An exposed β-strand edge poses a problem of mixed chemistry: its backbone offers hydrogen bonds, while a partner must also accommodate the charged and nonpolar side chains around it. Here that edge belongs to the CinA C-terminal domain-containing protein from Sphingobacterium, and the partner is a 77-residue minibinder. All structures and binding outcomes described here come from computation, not measurement.

Target sequence: MEKQINEQILRHCGKLLVSNDLKLSCVESMSSGFLSAVIAMEVNSGDYYLGSVVCYDNIVKEKLLGVSTSKINKYCAESAVVTLRILDGLSKLMPQKSVYVSVTGLAYETDNPKQRRPIGTVYYAFALGDEKVIFKKKFSGTAAEIILATCNSLLSDLRQWLGALAEVRTKE

Starting binder: SKKEKKLRKRIKKMIKDAEKRIKKYEKSGDKGEKGEIFIFADSDDLDEDDKEIQKLNKKLSKRSAKIALSFLKFLLK

Binder residues F38 to D42 pair with the target strand from K132 to K136. On one side, an acidic binder loop and helix face the target's R116, R117 and K136. On the other, the binder's last helix lies against target residues Q160 to V168.

## Variant 1: E36Q and F40W

Swapping E36Q and F40W leaves predicted affinity about the same. Binder position 36 only grazes the target's D130 and K132, before and after. W40 keeps the backbone hydrogen bonds to target I134 and K136 and still rests on F135, so the larger ring finds no new partner.

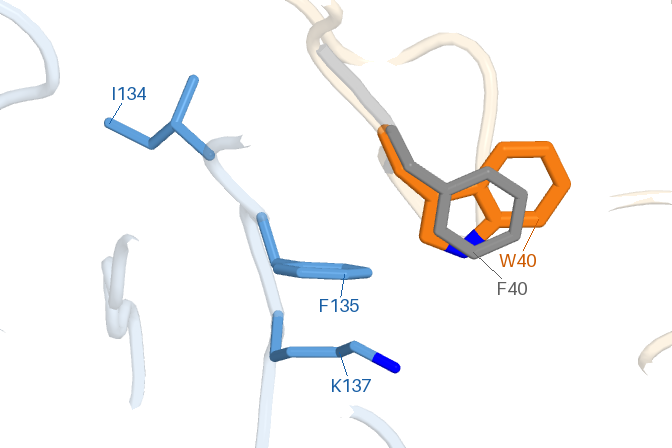
F40W beside target I134, F135 and K137, with the old side chain gray, the new one orange and target residues blue. These views use one predicted model apiece and draw its polar contacts as dashes; a bond that most other predictions lack is treated as absent in the text.

## Variant 2: L46W and D50S

The pair L46W and D50S is predicted to be harmless, though no improvement. S50 gives up the aspartate's hydrogen bond to target Y123 and salt bridge to K136. However, W46 now leans on that lysine and binder D47 bonds to the tyrosine, which may compensate.

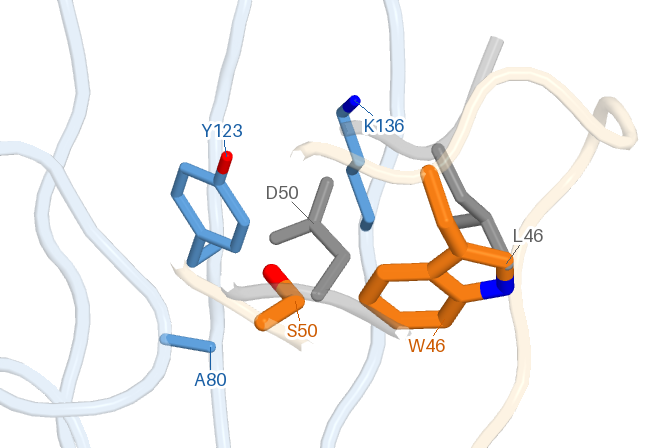
D50S and L46W with target A80, Y123 and K136.

## Variant 3: F38W and D49N

With F38W and D49N, the prediction hardly moves. W38 still covers target V133 but loses the backbone bond to K132. Neutral N49 stays against target Y75 without the salt bridges to R116 and R117, suggesting that those are dispensable.

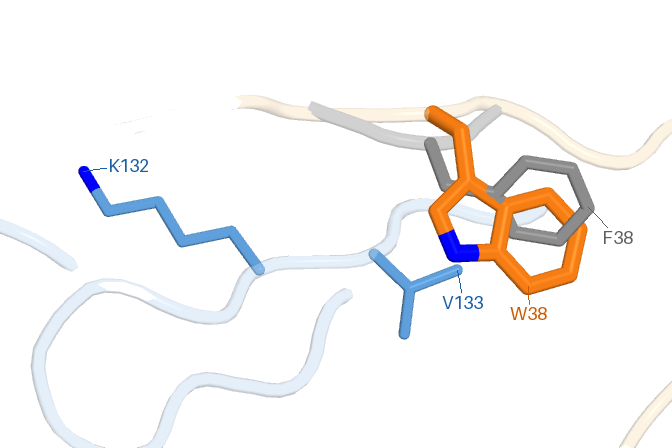
F38W with target K132 and V133.

## Variant 4: D49W and K66V

Combining D49W and K66V comes out behind in the prediction. W49 trades the arginine salt bridges for contact with target K74, while keeping target Y75. The shorter V66 scarcely reaches target V168, which the lysine lay against. Since N49 also lacked those bridges, tryptophan's bulk or the weakened helix contact is the likelier cause.

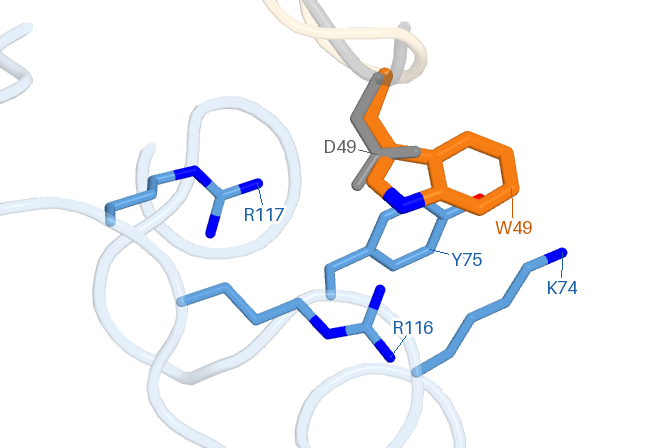
D49W with target K74, Y75, R116 and R117.

## Variant 5: D47Q and D50V

Predicted affinity decreases sharply with D47Q and D50V. Neither new residue holds a steady contact, so the links from these positions to target R117, Y123 and K136 disappear. Binder D49 switches from target Y75 to Y123 and K136. Removing both acids from this basic patch plausibly costs more than losing D50 alone, as in variant 2.

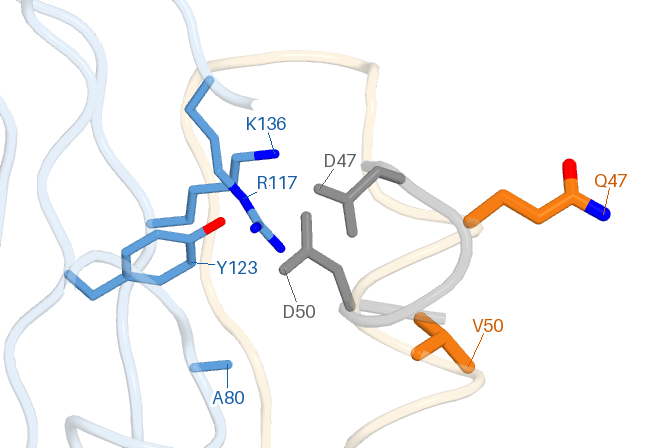
D50V and D47Q with target A80, R117, Y123 and K136.

## Variant 6: I37V, F40Y and D49N

This variant carries I37V, F40Y and D49N and finishes level in the prediction. V37 adds target I134 to its contacts with L84 and K132, Y40 extends to K137, and N49 again drops the arginine bridges. The starting binder remains the best design so far.

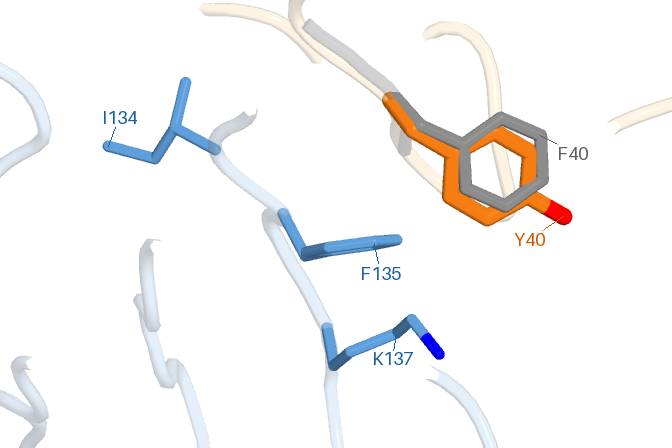
F40Y with target I134, F135 and K137.

## Variant 7: I37A, D49T and F74R

Together, I37A, D49T and F74R come out ahead in the prediction. Binder F74 touched only target Q160. R74 lies along Q160, G163 and A164, hydrogen-bonds to the G163 backbone and forms a salt bridge with E167, using both its hydrocarbon stem and its charged tip. T49 replaces the arginine bridges with a hydrogen bond to target R117, while A37 loses contact with K132. Arginine looks the likeliest contributor, though it is not isolated. All three swaps are carried forward.

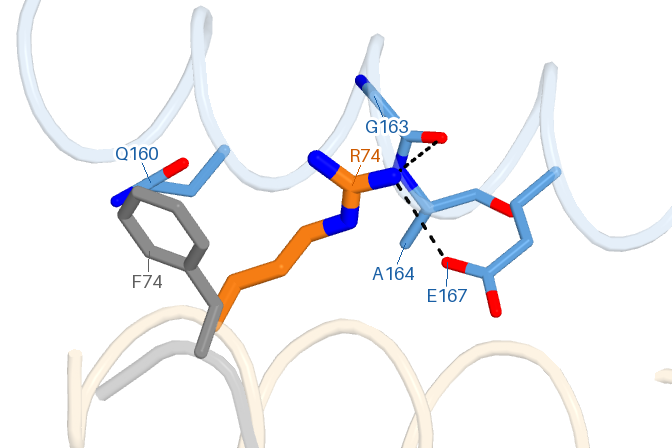
F74R with target Q160, G163, A164 and E167.

## Variant 8: S61N and R74D

S61N with R74D is inferior by the score to the best design so far. Binder position 61 has no steady target contact in either form. D74 loses the arginine's network and sets a negative charge near target E167, which probably explains the decline.

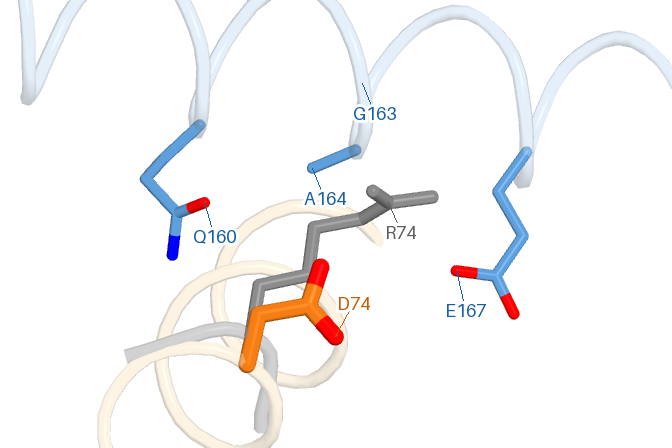
R74D with target Q160, G163, A164 and E167.

## Variant 9: A37V and D50E

A37V and D50E make little difference to predicted affinity. V37 adds target K132 and I134, and the longer E50 reaches R117 while keeping Y123 and K136. Losses elsewhere may offset this, including the salt bridge from binder D42 to target K137 and the bond from binder T49 to R117.

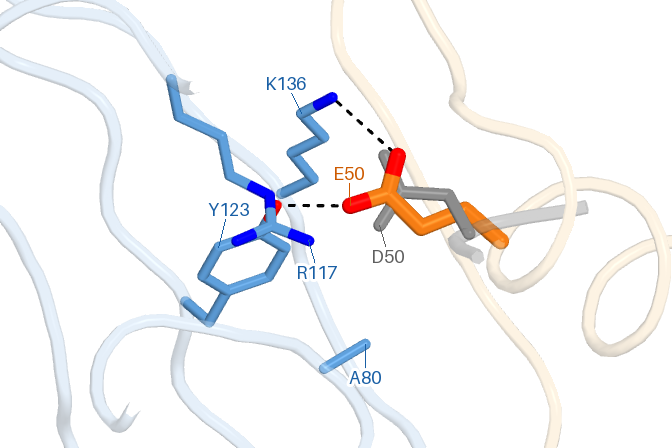
D50E with target A80, R117, Y123 and K136.

## Variant 10: E36M and L75K

The swaps E36M and L75K are predicted to be roughly neutral. M36 stays as peripheral as the glutamate. Binder L75 only brushed the target, whereas K75 pairs with target D157 but also approaches K137, so attraction and repulsion may cancel.

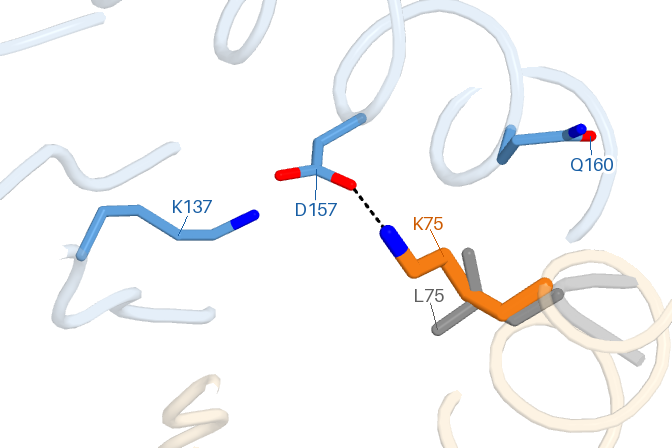
L75K with target K137, D157 and Q160.

## Variant 11: A41G and E52L

A41G together with E52L is predicted to be harmful. L52 cannot make the glutamate's hydrogen bond to target Y75. Binder position 41 remains at the fringe of target K136, but glycine's flexibility could loosen the pairing strand. Either swap might be responsible.

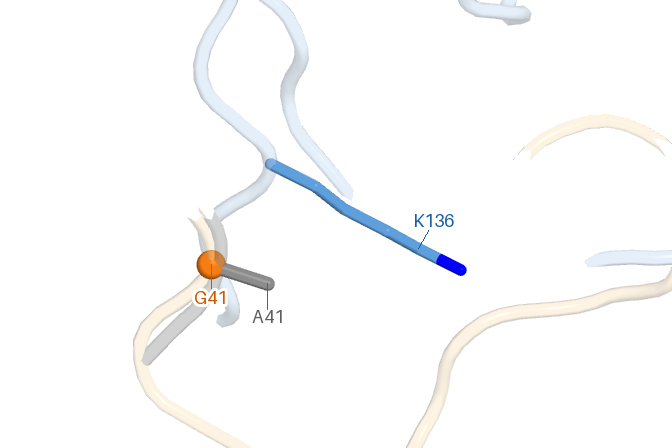
A41G with target K136.

## Variant 12: A37V and I39L

Predicted affinity increases with A37V and I39L, and both are kept. Where alanine met only target L84, V37 also touches K132, V133 and I134. L39 rests on I134 just as isoleucine did. Valine brought no net gain in variant 9, so the benefit may depend on how these neighbouring nonpolar side chains fit together.

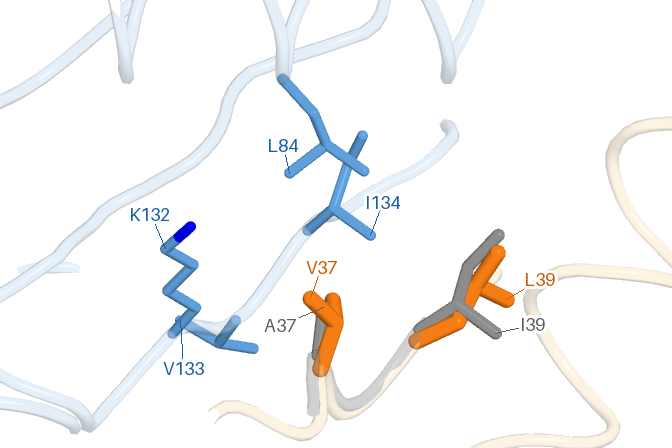
A37V and I39L with target L84, K132, V133 and I134.

## Variant 13: E36K and D50E

Adding E36K and D50E gives a design that is superior by the score, and both are retained. E50 again bridges target R117 and K136 while bonding to Y123, and binder D42 gains a hydrogen bond to the target's K138 backbone. K36 only skims target K132. Because D50E was part of a neutral pair earlier, the gain may depend on its new surroundings or on K36, whose contacts explain little.

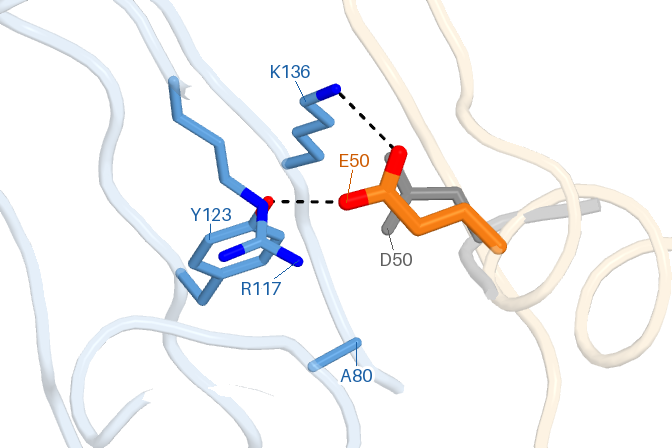
D50E with target A80, R117, Y123 and K136.

## Variant 14: K36I, E50R and F71W

K36I, E50R and F71W put the binder far behind in the prediction. R50 brings positive charge to a basic patch and loses all the glutamate's steady contacts, making it the leading suspect. W71 keeps target F135, Q160 and W161 but no longer touches D157, and I36 remains marginal. Strand pairing also frays as binder F38 loses its backbone bond to target K132.

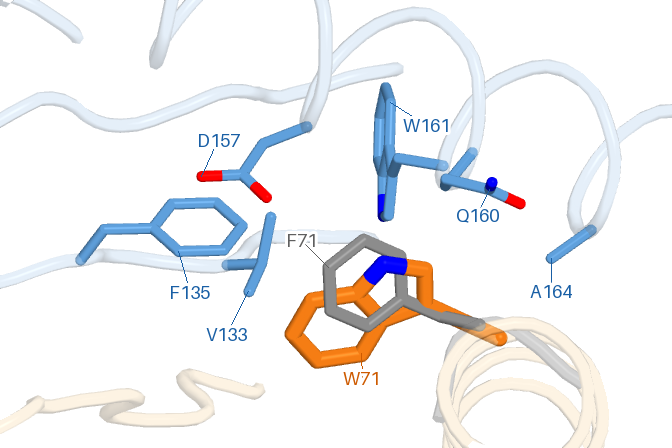
F71W with target V133, F135, D157, Q160, W161 and A164.

## Variant 15: V37N and F38L

With V37N and F38L, predicted affinity decreases. Polar N37 keeps target K132 but loses the nonpolar V133 and I134. L38 preserves the phenylalanine's backbone bonds and its contact with V133, which points toward the asparagine, although the smaller leucine may also contribute.

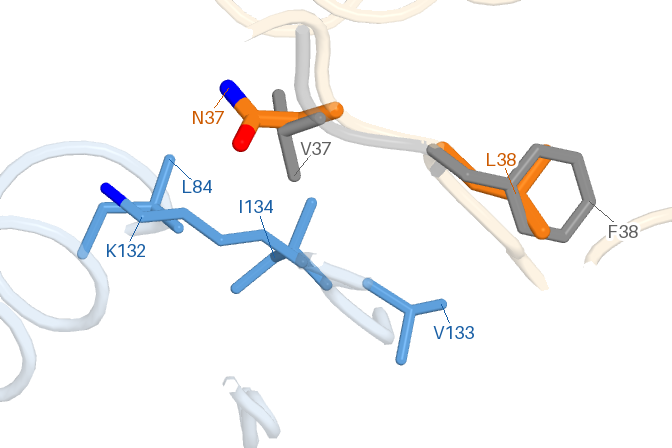
F38L and V37N with target L84, K132, V133 and I134.

## The resulting design

The best design overall is variant 13, which differs from the start by E36K, I37V, I39L, D49T, D50E and F74R. It comes out far ahead of the start in the prediction, with a confidently modelled interface.

Final binder: SKKEKKLRKRIKKMIKDAEKRIKKYEKSGDKGEKGKVFLFADSDDLDETEKEIQKLNKKLSKRSAKIALSFLKRLLK

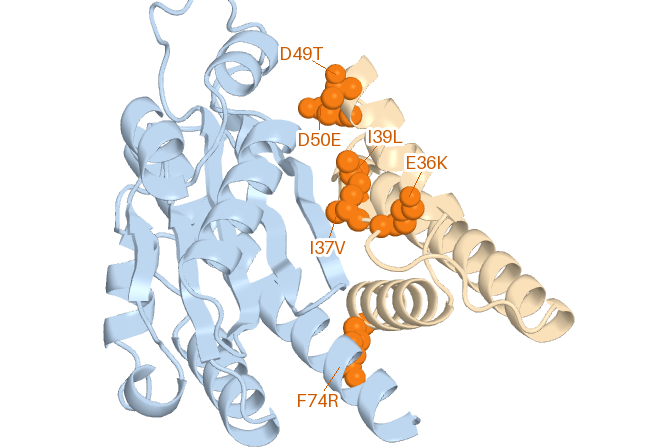
The final complex, with the target pale blue, the binder pale orange and side chains that differ from the start as orange spheres.

## What this target wants

The predictions favor a strand that pairs with target K132, I134 and K136 through the backbone of binder positions 38, 40 and 42. Nonpolar residues at 37 and 39, best here as valine and leucine, cover the target's V133 and I134. Aromatics suit 38 and 40, with no evident reward for enlarging them.

Facing target R117, Y123 and K136, the predictions favor aspartate at binder position 47 and glutamate at 50, while 49 can be small and neutral. Along the target helix, binder K66, I67 and F71 supply hydrocarbon contact, and arginine at 74 reaches target E167.

The changes to avoid, each seen only alongside other swaps, are removing both acids at 47 and 50, positive charge at 50, negative charge at 74 and a polar residue at 37. Tryptophan at 49 with valine at 66, and glycine at 41 with leucine at 52, are also disfavored in the predictions.